A minibinder against Lactococcus dihydrolipoamide acyltransferase

The starting design is a 66-residue minibinder that sits on dihydrolipoamide acyltransferase from Lactococcus, meeting it with a strand, loops and two helices. All structures and binding changes here are computed predictions, not experimental observations.

Target sequence: MTEIKLGTTFSVSTIVDESNIASTVGSGLLPIFATPMMIAQMEKAASELLAPFLEKGQTSVGIKIDVSHDKASPIGATITTTAKIIAVDRRQVDFEVISKDEKSLIGKGFHSRFIIDSQKFLEKLK

Starting design: GKFELDVPPDADDDTYAEIMMKAFDDQVEKNGGPDSKRGKEMLKMLKQAEDPDEIYLILILFANFS

The binder's G1, F3 and L5 form backbone hydrogen bonds with V67, I65 and I63 of a target strand. A loop then passes target F114 and R90. The binder's first and third helices rest on the target's strands and on the helix bearing F121, K124 and L125. Each variant is made from the best design so far, the parent, and compared with it.

We begin with F to G at position 65, in a binder loop that touches target G26 and S27. Predicted binding is about the same, and the parent stays. Glycine makes no lasting contact, so the ring probably contributes little.

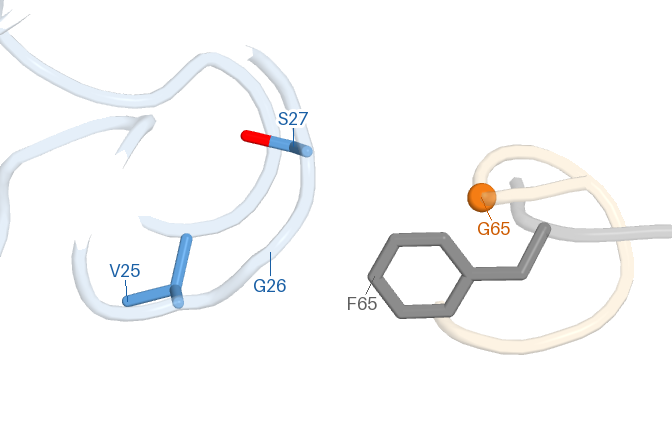
F to G at position 65 near target V25, G26 and S27, with the old side chain gray, the new residue orange and the target's residues blue. Only one of the repeated predictions is pictured each time, with dashes for its possible hydrogen bonds; a bond that most other predictions lack is treated as absent in the text.

K to R at position 2 changes a strand residue lying against target D66. The variant is predicted to bind about as well and is not kept. Arginine forms a salt bridge with D66 but also approaches the positive target K64, so attraction and repulsion may cancel.

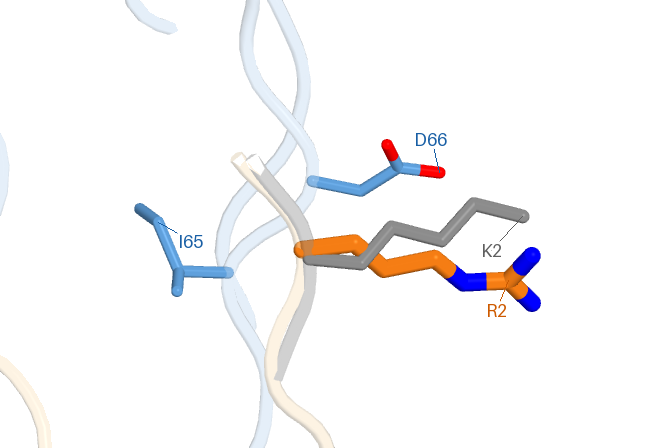
K to R at position 2, with target I65 and D66.

In the first helix, A to F at position 17 replaces a methyl group touching target F121 and K124. This is a better predicted binder and becomes the parent. The ring keeps both contacts and reaches target L125, while binder A11 and I55 gain contacts with target F114 and F121, respectively. Fuller burial of nonpolar surface is the likely reason.

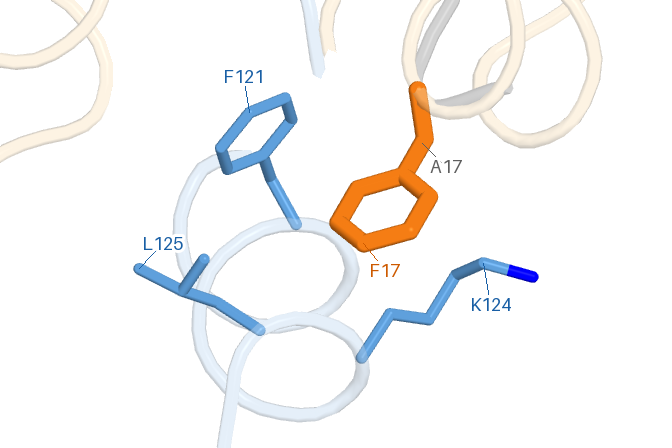
A to F at position 17, with target F121, K124 and L125.

F to T at position 17 exchanges that ring, on target F121, K124 and L125, for a small polar side chain. The result is a predicted loss. Threonine falls short of L125, which suggests that the ring's reach matters.

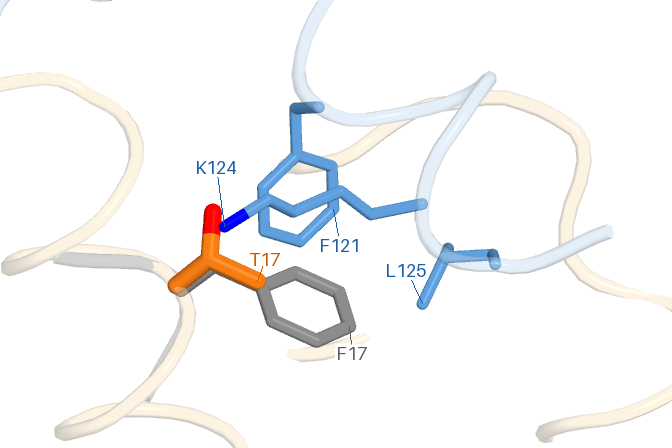
F to T at position 17, with target F121, K124 and L125.

F to H at position 3 alters a strand residue whose backbone pairs with target I65. The variant is predicted to bind far worse and cannot be placed reliably on the target. Histidine could make the same backbone bond, so that contact does not explain the loss.

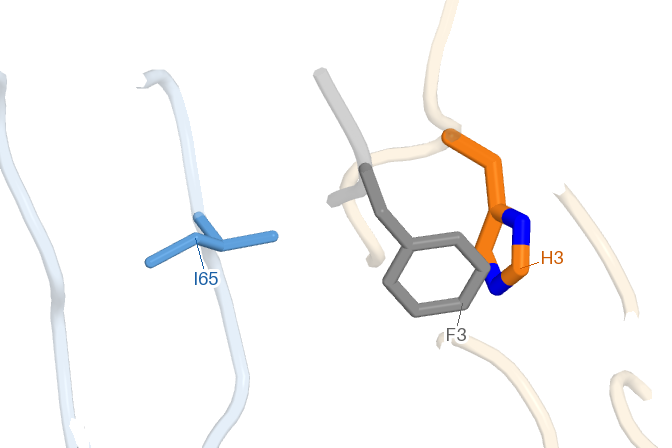
F to H at position 3, overlaid on the parent's pose beside target I65.

F to W at position 17 enlarges the ring resting on target F121, K124 and L125. A large predicted loss follows, with no trustworthy pose. The indole may be too bulky for this site.

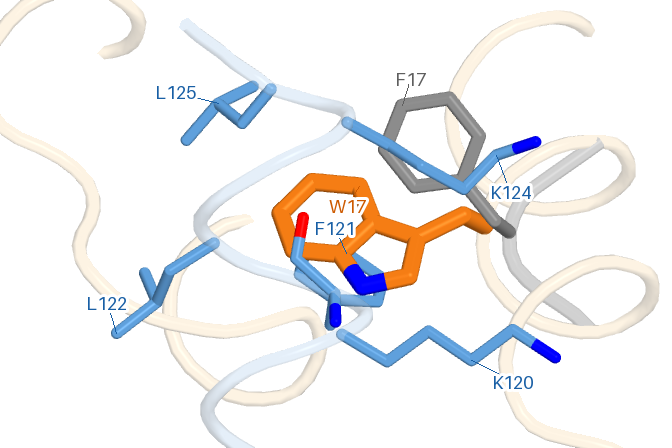
F to W at position 17, overlaid on the parent's pose near target F121, K124 and L125.

K to L at position 2 removes the positive charge beside target D66. This is a much poorer predicted binder, and its placement is uncertain. Since arginine is tolerated, the position may need a positive or at least polar side chain.

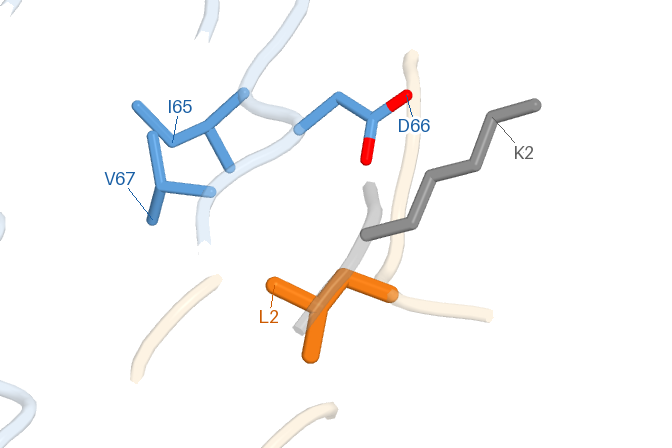
K to L at position 2, overlaid on the parent's pose near target I65, D66 and V67.

V to A at position 7 trims a loop residue that, in the parent, touches target I63 and F114. Predicted binding falls sharply, and no dependable complex emerges. Valine's branches may anchor the loop on this nonpolar patch.

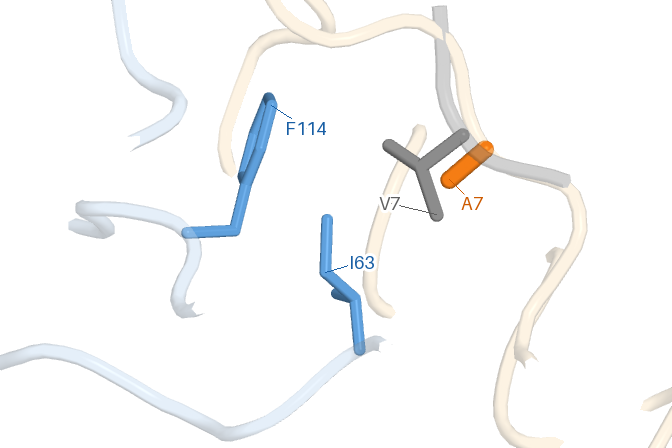
V to A at position 7, overlaid on the parent's pose near target I63 and F114.

D to H at position 14 replaces a first-helix residue that forms salt bridges with target K120 and K124 in the parent. The variant is predicted to bind far worse, without a settled pose. Histidine has no negative charge and presumably cannot hold the lysines as aspartate does.

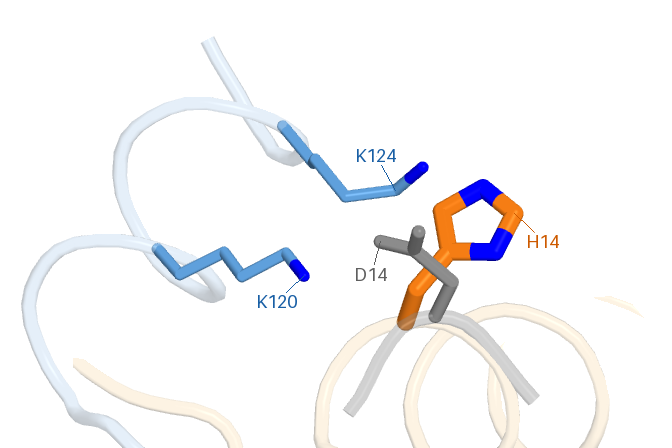
D to H at position 14, overlaid on the parent's pose near target K120 and K124.

D to G at position 12 changes a loop residue that only grazes target R91. The predicted loss is large and the pose unresolved. So slight a contact hardly explains this; aspartate may instead cap the helix that follows, or glycine may loosen the loop.

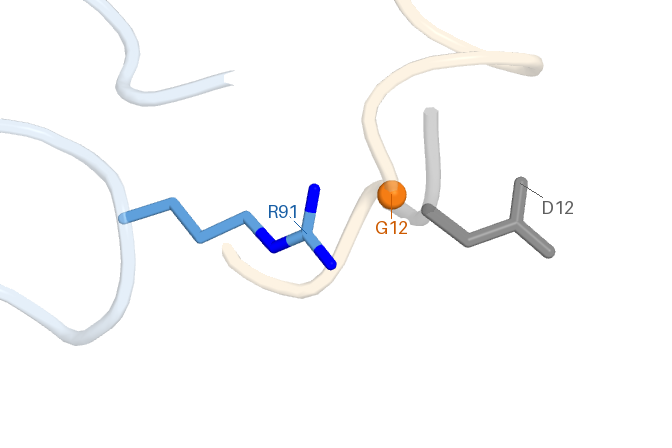
D to G at position 12, overlaid on the parent's pose near target R91.

F to M at position 17 puts a flexible nonpolar chain where the ring meets target F121, K124 and L125. This is a far poorer predicted binder, with no reliable placement. Nonpolar character alone seems insufficient here.

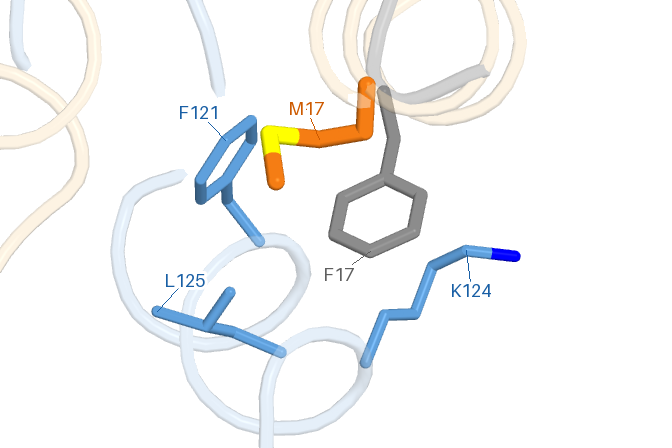
F to M at position 17, overlaid on the parent's pose near target F121, K124 and L125.

F to Y at position 17 adds a hydroxyl to the ring on that same target patch. The variant is predicted to bind much worse. Tyrosine holds no consistent contact, and binder A11 leaves target F114. Perhaps the site cannot accommodate the hydroxyl; together, the variants suggest a close fit to phenylalanine's size, shape and nonpolar surface.

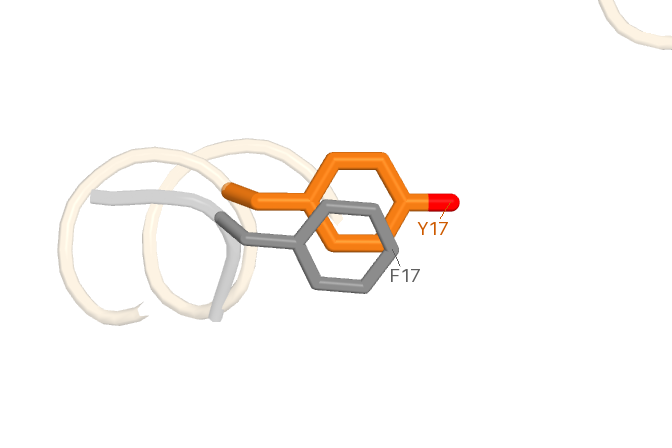
F to Y at position 17, with the parent overlaid on the variant's pose and no target residue near enough to draw.

D to R at position 53 reverses a charge in the third helix. The aspartate lies near the negative target E43, touches V61, hydrogen bonds to the G62 backbone and forms a salt bridge with R113. The mutation brings a predicted loss. Arginine trades those contacts for a hydrogen bond to target S47, while binder F65 gains target T35 and I39. Losing the R113 and G62 interactions probably outweighs any relief from E43 repulsion.

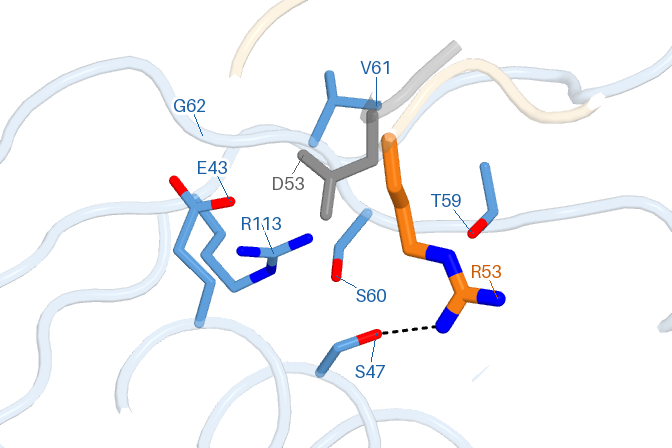
D to R at position 53, with target residues including E43, S47, G62 and R113.

Y to Q at position 56, also in the third helix, removes a ring lying against target E43, V61, G62, I63 and H111. Predicted binding is far worse. Glutamine hydrogen bonds to E43 and the G62 backbone, and some packing appears elsewhere, but binder A11, M21 and P52 lose target F114, L125 and L122, respectively. Polar bonds apparently cannot replace the ring's broad surface.

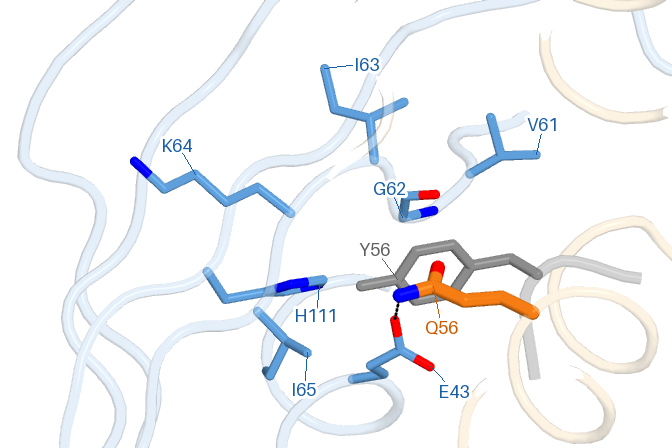
Y to Q at position 56, with target E43, V61 to I65, and H111.

Y to W at position 56 offers a larger ring where tyrosine meets target E43, V61 to I63, and H111. The variant is predicted to bind better and becomes the parent, carrying F17 and W56. Tryptophan hydrogen bonds to E43, keeps G62 and I63, and exchanges V61 and H111 for K64 and I65. Binder E4 also gains a salt bridge with target K64. The indole likely helps by combining broad packing with a hydrogen bond.

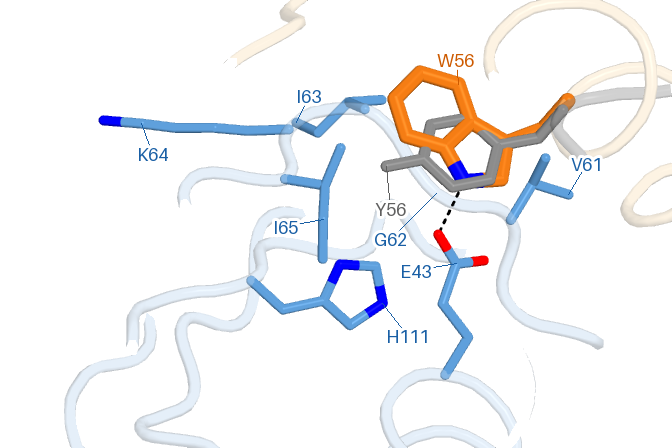
Y to W at position 56, with target E43, V61 to I65, and H111.

P to Y at position 52 changes a third-helix residue nestled among target I116, S118, F121 and L122. The outcome is a large predicted loss, with no credible pose. Tyrosine probably overfills a space suited to compact proline.

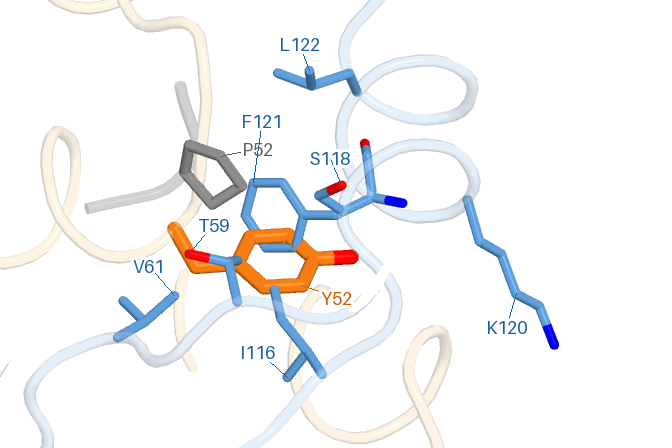
P to Y at position 52, overlaid on the parent's pose near target I116, S118, F121 and L122.

Y to I at position 16 replaces a first-helix ring that touches target V61, I63, F114, I116 and F121 and hydrogen bonds to the G62 backbone. Predicted binding is essentially unchanged, so the parent stays. Isoleucine keeps only F114; binder M20 gains target V61, and binder M21 loses target L125. The contacts do not explain why so much lost packing costs so little.

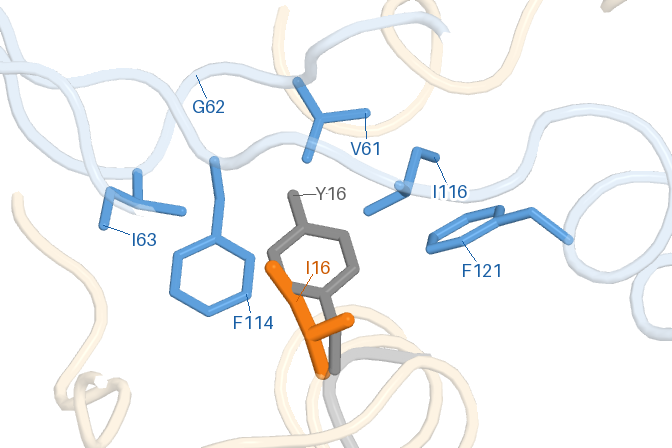
Y to I at position 16, with target V61, G62, I63, F114, I116 and F121.

Y to F at position 16 retains the ring in that pocket and removes the hydroxyl bonded to target G62. This gives a predicted gain, and the mutation is kept. Phenylalanine preserves the packing on target V61, I63, F114, I116 and F121. Burying the hydroxyl may cost more than its hydrogen bond repays, which could also explain why isoleucine, shedding both hydroxyl and packing, breaks even.

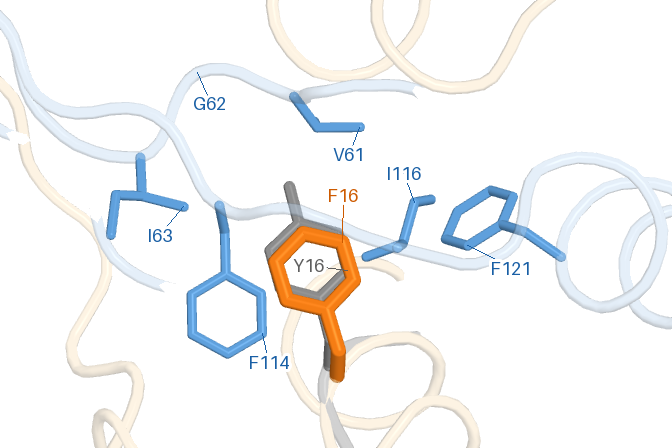
Y to F at position 16, with target V61, G62, I63, F114, I116 and F121.

This variant is the best overall and a far better predicted binder than the start. It combines A to F at position 17, Y to W at position 56 and Y to F at position 16.

Final design: GKFELDVPPDADDDTFFEIMMKAFDDQVEKNGGPDSKRGKEMLKMLKQAEDPDEIWLILILFANFS

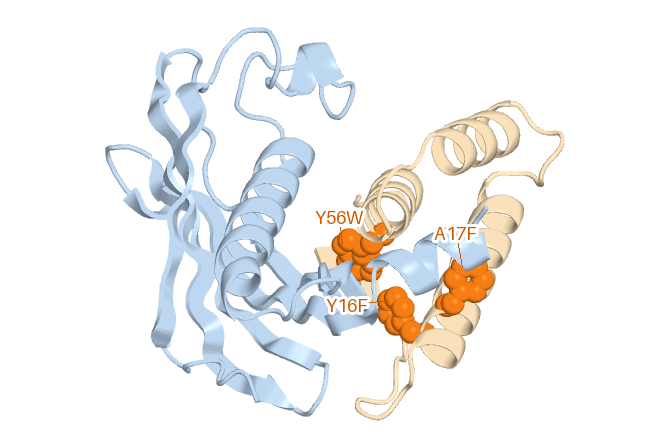
The final complex, with the target pale blue, the binder pale orange and the side chains that differ from the start as orange spheres.

The predictions favor a binder that pairs a strand with target I63 to V67 and sets closely fitted rings beside it: phenylalanine at position 16 in the nonpolar pocket, phenylalanine at 17 against the target helix, and tryptophan at 56 between target E43 and the strand. Around these, they favor keeping binder F3, V7, D12 and the compact P52. They also favor matched charges, with lysine or arginine at position 2 by target D66, aspartate at 14 by target K124, and aspartate at 53 by target R113.

The changes to avoid, by the same predictions, are removing or reversing those charges, trimming position 7, putting glycine at 12, crowding 52 and giving up the ring at 56. Position 17 appears especially selective, since even tyrosine, tryptophan and methionine bring large predicted losses.